Q: How does a small helical binder cover a surface where aromatic and aliphatic side chains lie among charged ones? Shielding the oily groups from water is favorable, but burying a charge without a partner is costly. That is the problem posed by ribosomal silencing factor RsfS from Cytophagia.

The target sequence is: MKEKNQLVNSKKLSNIIAKSMKDKKAKEVSIINLEKIKNSICDYFVICSGNSGIQIDSIAENIEKKVFENTNEKPWKKEGEFNKEWLILDFVNVVAHIFLKEKRYHYNLDKLWGDGNNIIEK

The starting 80-residue minibinder is: QKLTEAERKKRREYMIIILKIIFKFLEMYAEEGDPEEAFAALKKDPSFQKMWKEAEEPAKNDPELQKKKDKAEEILKELQ

The predicted pose of the binder on its target:
Amino acid sequence: MKEKNQLVNSKKLSNIIAKSMKDKKAKEVSIINLEKIKNSICDYFVICSGNSGIQIDSIAENIEKKVFENTNEKPWKKEGEFNKEWLILDFVNVVAHIFLKEKRYHYNLDKLWGDGNNIIEK
Amino acid sequence: QKLTEAERKKRREYMIIILKIIFKFLEMYAEEGDPEEAFAALKKDPSFQKMWKEAEEPAKNDPELQKKKDKAEEILKELQ
Repeated sequence: MKEKNQLVNSKKLSNIIAKSMKDKKAKEVSIINLEKIKNSICDYFVICSGNSGIQIDSIAENIEKKVFENTNEKPWKKEGEFNKEWLILDFVNVVAHIFLKEKRYHYNLDKLWGDGNNIIEK
Repeated sequence: QKLTEAERKKRREYMIIILKIIFKFLEMYAEEGDPEEAFAALKKDPSFQKMWKEAEEPAKNDPELQKKKDKAEEILKELQ
């Protein structure tokens, strides 16, 4: 079966997204590799935190710009934009998560969706 | 790896529901300072009740979604 042409290289896309987050001074940038998880919802999560709704919007905008420049891809879906506390950019095989973080309470996406694998990459 | 694009999309939408539930709990935990009190407050919250009902319906017909709902339940219970 062929799935190669939808996203040429999910790892490369995840790295582009992580760099785009760092370019906008996002905090706690992490890549979660889900490729070995049976029935996984995507290949990678890329996660970061921003200090304000304005920064979250700026991070998301830079992700969209850099991904398009490098791959001609646009997100399939964008969720949470109105909320300003949490935003998801869905690139099908890679999903970016941008959270507003004023306190250190956070859930662990790798435990929820990674079935216990520790696959954080920096 | 065997999931169709439609199936992956459905599960990512379900992920959004689960994240909203967990964020709601964390918001209440930050206010209460005690996880048992946060959980009690969460159960009374109308928006949580609606979100949890939205999580129940898709899980009834999809074992993989049921696994994620069960995991979310475990996380919420472990904080008591």

A: The binder lays helix 1 across the target's strands and loops, while helix 4 meets the target around Leu112. Every structure and outcome here reflects a model's prediction of the interface, and none is a laboratory measurement. Each mutant is built on the running best and compared with it.

Q: What does Arg11Trp, in helix 1, do?

A: It scores below the starting design. Arg11 rests against the target's Ile41, but with tryptophan the binder cannot be placed reliably, so the cause stays unclear.

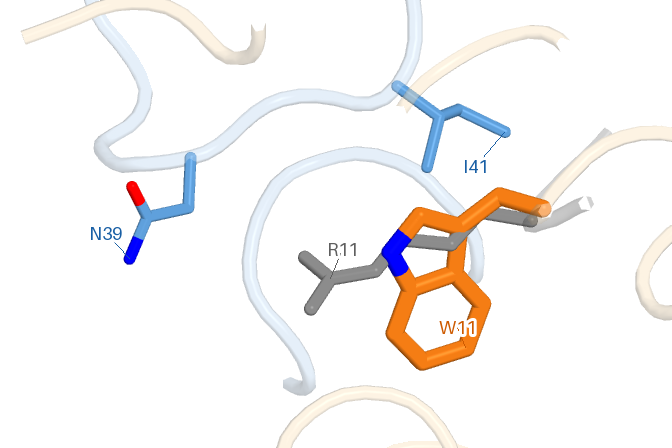
Arg11Trp near target Asn39 and Ile41, with the old side chain gray, the new one orange and target residues blue. Dashes in these pictures mark polar contacts in a single prediction; the description keeps to bonds found in a majority of the models.

Q: And Leu3Phe in the opening loop, with Ile16Leu in helix 1?

A: Computed binding goes down. Leu3 originally meets the target's Asn39, and Ile16 its Glu79. The mutant has no dependable structure, and neither substitution can be singled out.

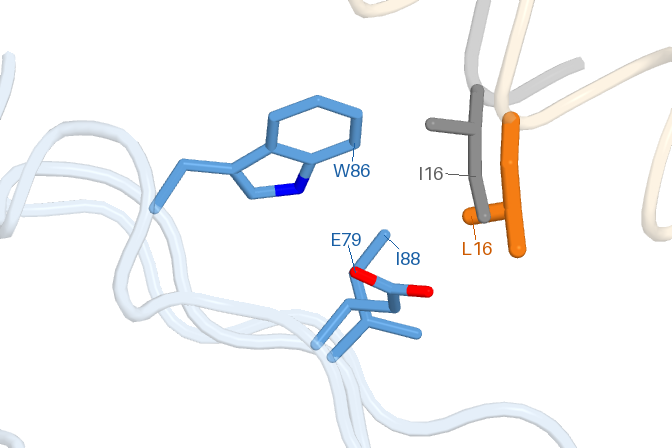
Ile16Leu beside target Glu79, Trp86 and Ile88.

Q: What about Leu19Met and Leu26Ser in helix 1, plus Leu79Tyr in the tail?

A: The prediction is about level, so the starting design stays. Residue 19 trades target Leu109 for Trp86 and Phe99, and residue 26 trades target Tyr105 for a hydrogen bond to Glu85. Tyr79 finds no steady partner. Losses elsewhere, including binder Glu13's salt bridge to target Lys77, may offset the gains.

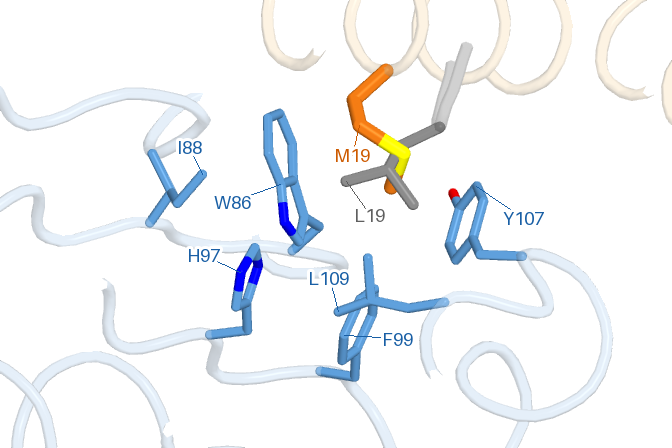
Leu19Met among target Trp86, Ile88, Phe99 and Leu109.

Q: How does Arg8Leu, early in helix 1, fare?

A: It comes out behind. Arg8 lies against target Ile41 and Cys42, pairs with Asp43, and hydrogen-bonds to Asn93 and the Ser40 backbone. A leucine side chain cannot supply those polar links, a plausible explanation, though the new arrangement is uncertain.

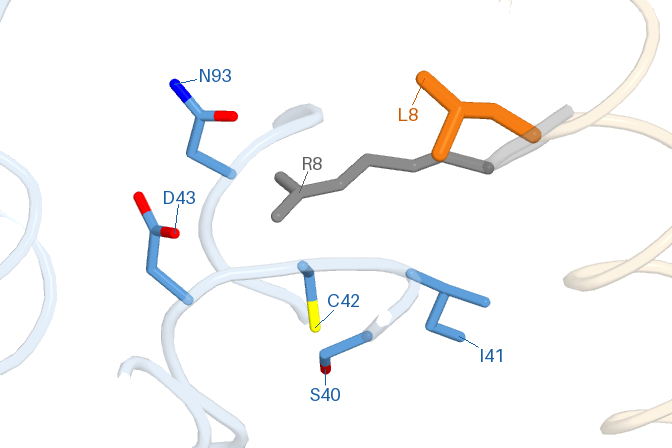
Arg8Leu with target Ser40, Ile41, Cys42, Asp43 and Asn93.

Q: Phe23Leu in helix 1, together with Glu64Leu in helix 4?

A: The pair is predicted to diminish binding. Phe23 sits against target Trp86 and Phe99, whereas Glu64 only grazes target Asn39. Lost aromatic contact may matter, but the substitutions come together and yield no trustworthy structure.

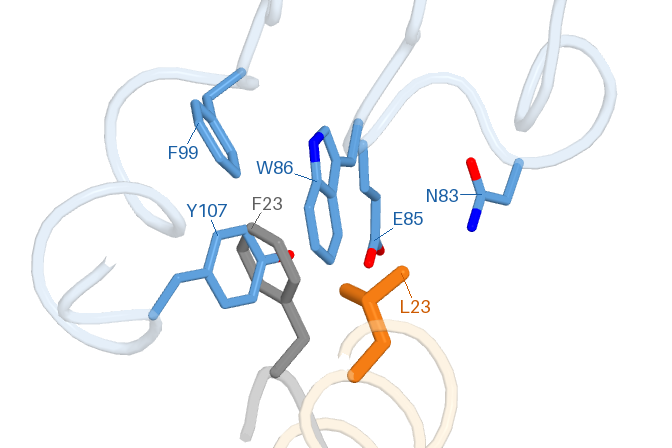
Phe23Leu near target Trp86, Phe99 and Tyr107.

Q: What happens with Leu3Asp, Glu5Gln and Arg12Ala?

A: This mutant scores below the start, and its placement is unresolved. Arg12 forms a salt bridge with target Asp90 and hydrogen bonds to the Ile41 and Val92 backbones, all beyond alanine's methyl group. Changing Leu3, against target Asn39, or Glu5, close to target Val92, could also contribute.

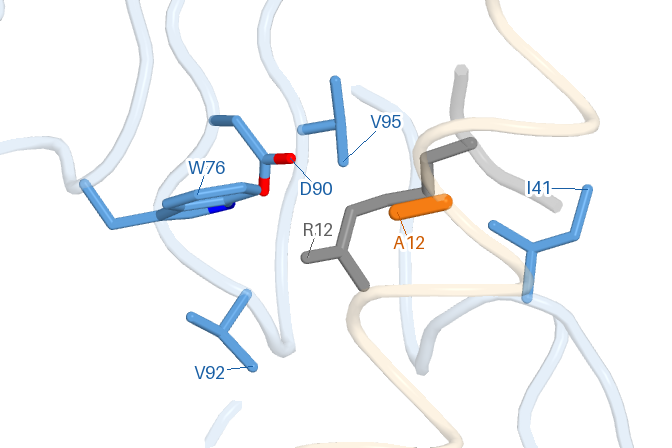
Arg12Ala facing target Ile41, Asp90 and Val92.

Q: And Leu26Ser, Ala30Asp and Leu79Tyr?

A: Computed binding goes up sharply, making this the running best. Ser26 exchanges leucine's contact with target Tyr105 for one with His106 and a hydrogen bond to Glu85. Asp30, where alanine had no steady partner, forms a salt bridge with target Lys103, despite the like charge of Glu85 nearby. Tyr79 brushes target Tyr105 and His106. Polar groups seem to suit this charged edge, though the credit belongs to the set.

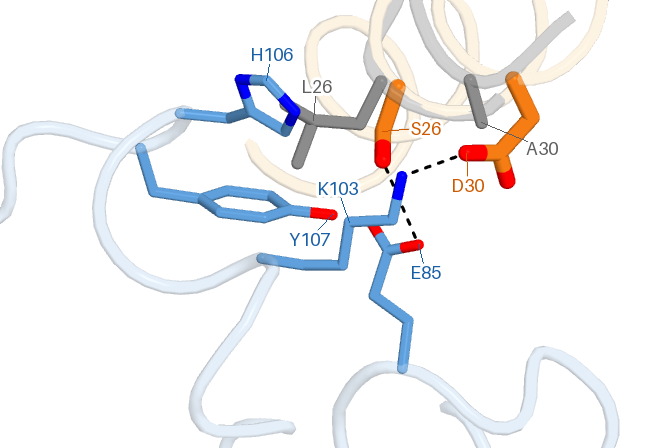
Leu26Ser and Ala30Asp near target Glu85, Lys103 and His106, with the old binder overlaid on the new pose.

Q: What does Leu19Met do alone on that background?

A: It comes out behind. Leu19 now nestles among target Trp86, Ile88, Tyr107 and Trp113. Methionine reaches Leu109 but gives up Ile88 and Trp113, suggesting that branched leucine fits this hydrophobic patch more closely.

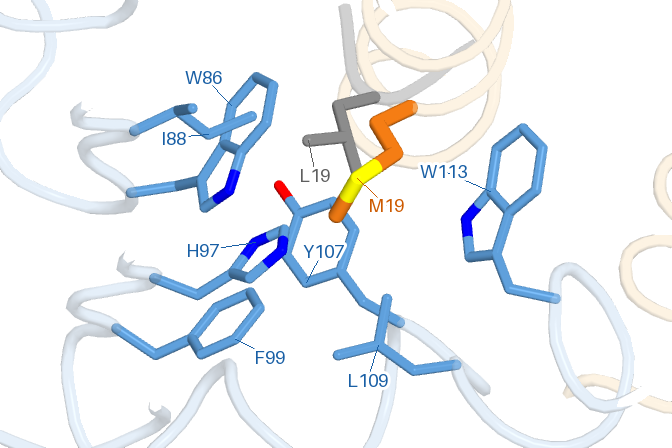
Leu19Met amid target Trp86, Ile88, Tyr107, Leu109 and Trp113.

Q: How about Arg8Asp, Ile16Phe and Ile18Phe, all in helix 1?

A: They score far below the running best, with no reliable docking arrangement. Aspartate puts a negative charge where arginine paired with target Asp43, which may repel it. The rings might also crowd target Glu79 and Ile88, beside position 16, and Leu112, beside position 18.

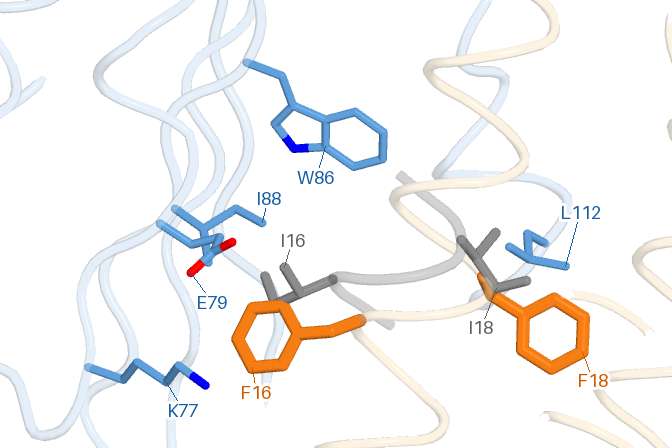
Ile16Phe and Ile18Phe with target Glu79, Ile88 and Leu112.

Q: What of Glu64Leu and Lys71Met in helix 4?

A: Computed binding goes down. Residue 64 only skims the loop around target Asn39 in either form. Met71 still leans on target Lys111 and Leu112, but lacks lysine's hydrogen bonds to the Lys111 and Gly114 backbones, which may be part of the cost.

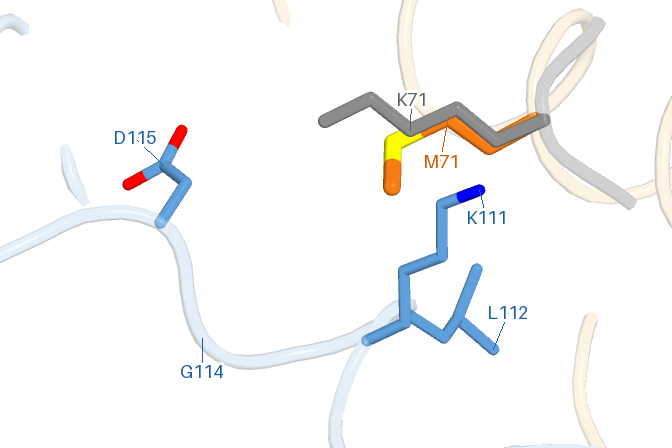
Lys71Met beside target Lys111, Leu112, Gly114 and Asp115.

Q: And Arg11Gly?

A: It is predicted to boost binding and becomes the running best. Glycine keeps little of arginine's contact with target Ile41, so the local change does not explain the gain. The binder may settle differently: its Met15 regains target His97, while its Glu64 and Tyr79 hydrogen-bond to target Asn39 and His106, respectively.

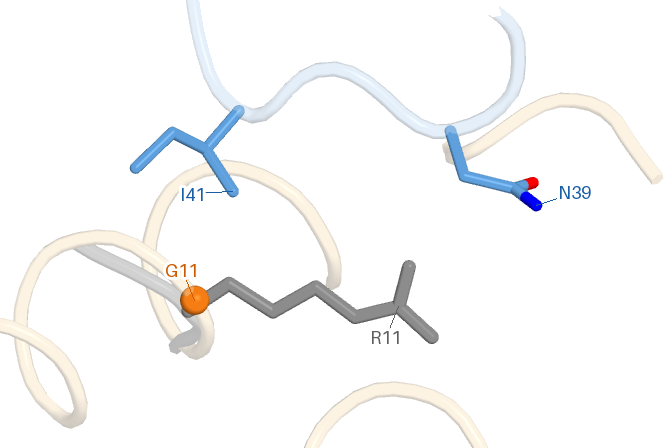
Arg11Gly next to target Asn39 and Ile41.

Q: What follows from Ile16Val with Met28Ala, both in helix 1?

A: The mutant comes out ahead, and both substitutions carry forward. Val16 keeps target Glu79 but lets go of Ile88, and residue 28 has no steady target contact either way. The backbone of binder Gln80 gains a hydrogen bond to target His106, while binder Lys71 loses a salt bridge to target Asp115. These mixed changes offer no clear reason.

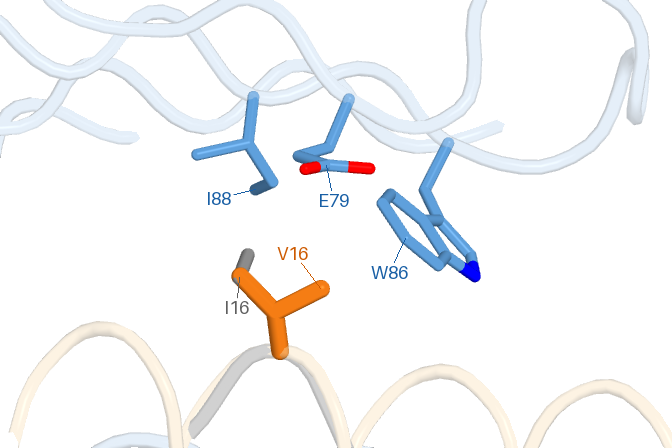
Ile16Val near target Glu79, Trp86 and Ile88.

Q: Ile17Leu, Leu19His and Tyr79Leu?

A: Together they are predicted to diminish binding greatly. Residue 17 stays off the interface, and residue 79 still meets target His106. His19 swaps target Ile88 for Leu109, and binder Ser26 loses its bond to target Glu85. A polar ring in an oily patch is a reasonable suspect, though it is not isolated here.

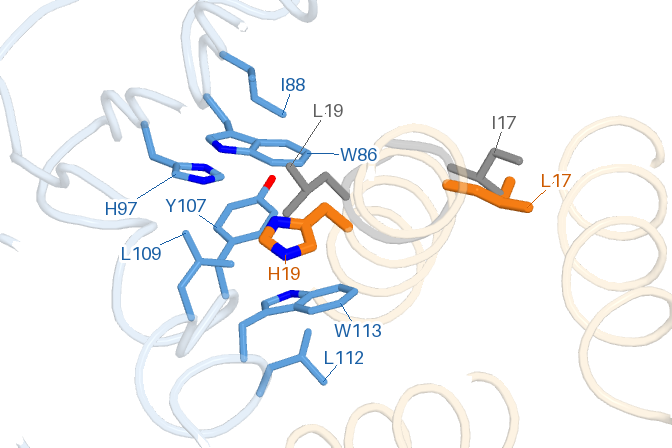
Leu19His and Ile17Leu with target Trp86, Ile88, Tyr107 and Leu109.

Q: How does Arg8His compare?

A: It falls far behind in the prediction. Histidine hydrogen-bonds to the target's Ser40 backbone, but arginine's Asp43 salt bridge and its hold on Ile41 and Cys42 disappear. Shorter and mostly uncharged, histidine probably cannot engage this loop as fully.

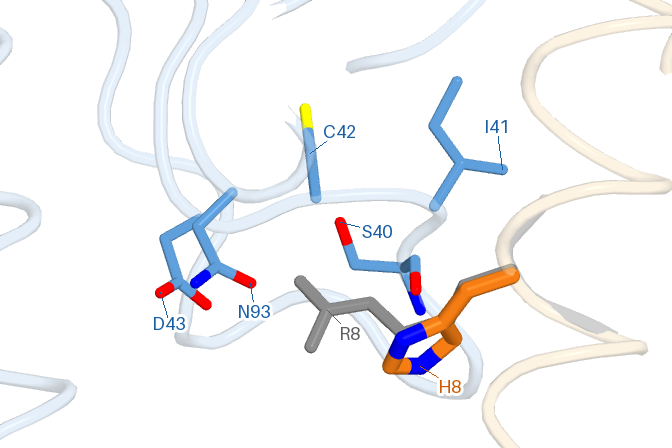
Arg8His facing target Ser40, Ile41, Cys42 and Asp43.

Q: What about Val16Tyr with Phe23Gln?

A: The pair scores below the running best. Tyr16 adds target Ile88 and a hydrogen bond to Asp90, while Gln23 keeps target Asn83 and Glu85 and adds Trp86. However, binder Met15 loses target His97, and binder Gln80 its bond to target His106. Extra local contacts may come at the expense of fit elsewhere.

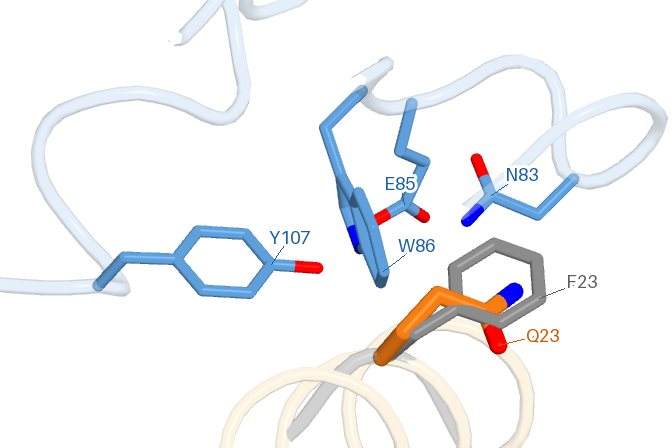
Phe23Gln beside target Asn83, Glu85, Trp86 and Tyr107.

Q: And Leu19Val with Asp30Glu?

A: Computed binding goes down steeply. Glu30 preserves the salt bridge to target Lys103, but Val19 reaches only target Trp86, losing Ile88 and Tyr107. An underfilled hydrophobic patch seems the likelier cause, although both substitutions could contribute.

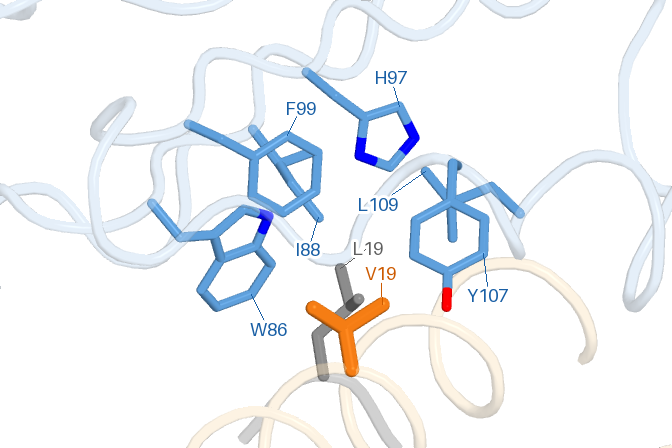
Leu19Val among target Trp86, Ile88 and Tyr107.

Q: What does Lys68Met do in helix 4?

A: It is predicted to diminish binding. Lysine lays its chain against target Trp113 and donates a hydrogen bond to the Leu112 backbone. Methionine makes only glancing contacts, suggesting that the amino group holds this side chain in place.

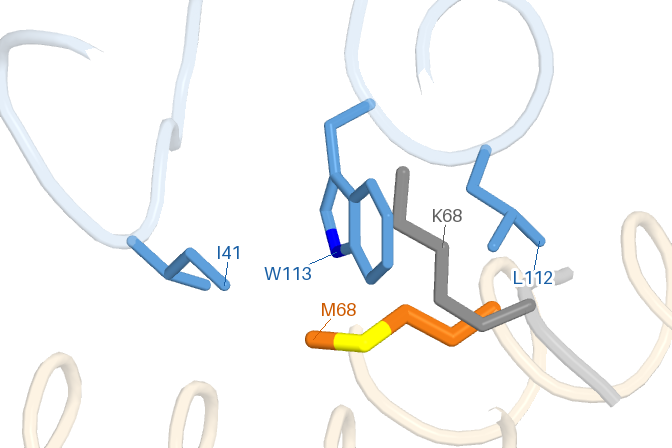
Lys68Met near target Ile41, Leu112 and Trp113.

Q: Gln1Asp at the binder's tip, with Met15Ser in helix 1?

A: That mutant scores far below the running best. Residue 1 hardly reaches target Asn39 in either form. Met15 fills a space lined by target Ile41, Phe45, His97 and Trp113, whereas serine merely grazes Ile41. Emptying that pocket probably accounts for much of the drop.

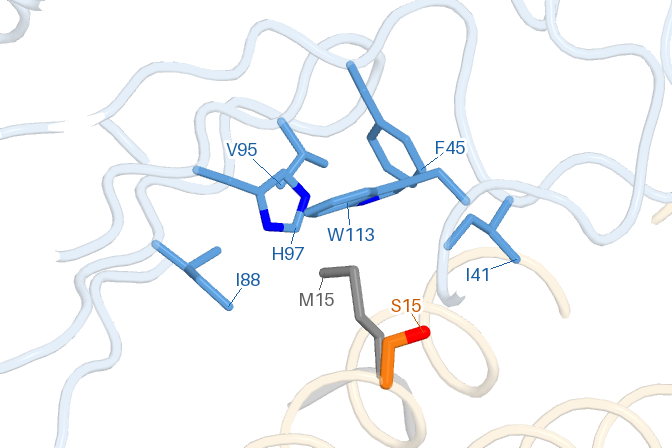
Met15Ser amid target Ile41, Phe45, His97 and Trp113.

Q: And Gln1His, Ser26Trp and Lys68Leu?

A: They come out far behind. Residue 1 remains peripheral. Trp26 contacts target His106 and bonds to its backbone, but gives up serine's hydrogen bonds to Glu85 and Lys103. Leu68 touches target Leu112 and Trp113 without lysine's backbone bond. Losing polar links at both sites may outweigh the added bulk.

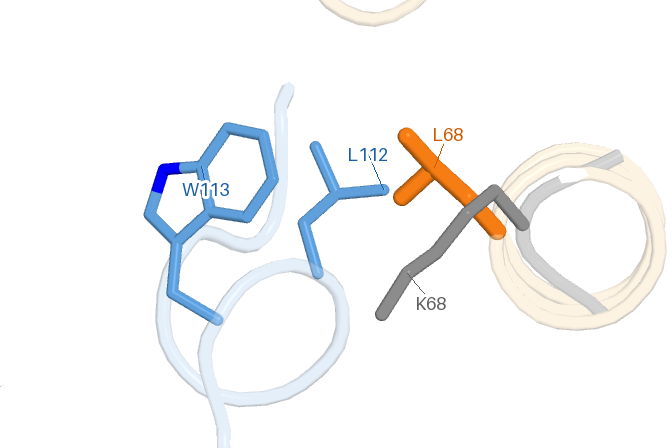
Lys68Leu beside target Leu112 and Trp113.

Q: Which design is best overall?

A: The one carrying Arg11Gly, Ile16Val, Leu26Ser, Met28Ala, Ala30Asp and Leu79Tyr. It scores far above the start, and its interface is predicted with confidence.

Its sequence is: QKLTEAERKKGREYMVIILKIIFKFSEAYDEEGDPEEAFAALKKDPSFQKMWKEAEEPAKNDPELQKKKDKAEEILKEYQ

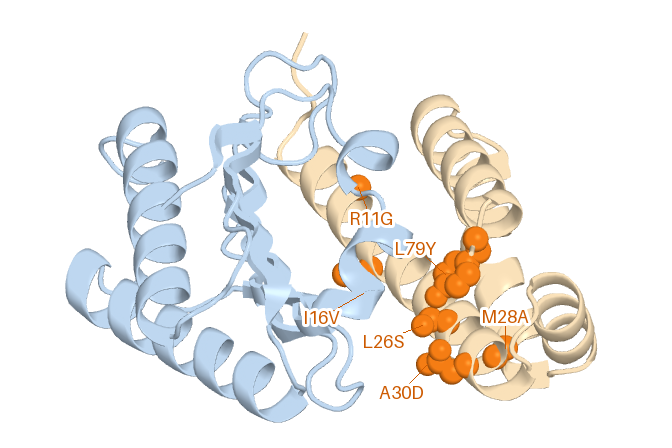
The final complex, with the target pale blue, the binder pale orange and side chains that differ from the start as orange spheres.

Q: So what does this target want from a binder?

A: The predictions favor a hydrophobic center with polar anchors around it. In the center, binder Met15 fills the pocket by target Phe45 and Trp113, and binder Leu19 fits against target Trp86, Ile88 and Tyr107. At one end, binder Arg8 and Arg12 pair with target Asp43 and Asp90 and bond to nearby backbone. At the other, binder Ser26 and Asp30 offer small polar groups to the edge formed by target Glu85 and Lys103. From helix 4, Lys68 and Lys71 donate hydrogen bonds to the target's backbone. Small residues are favored at binder position 11 and, less certainly, 16.

The predictions argue against replacing those arginines and lysines with uncharged or acidic residues, shrinking Met15, reshaping Leu19 or putting a large ring at position 26. The evidence is most direct at positions 8, 11, 19 and 68, where single substitutions isolate the effect.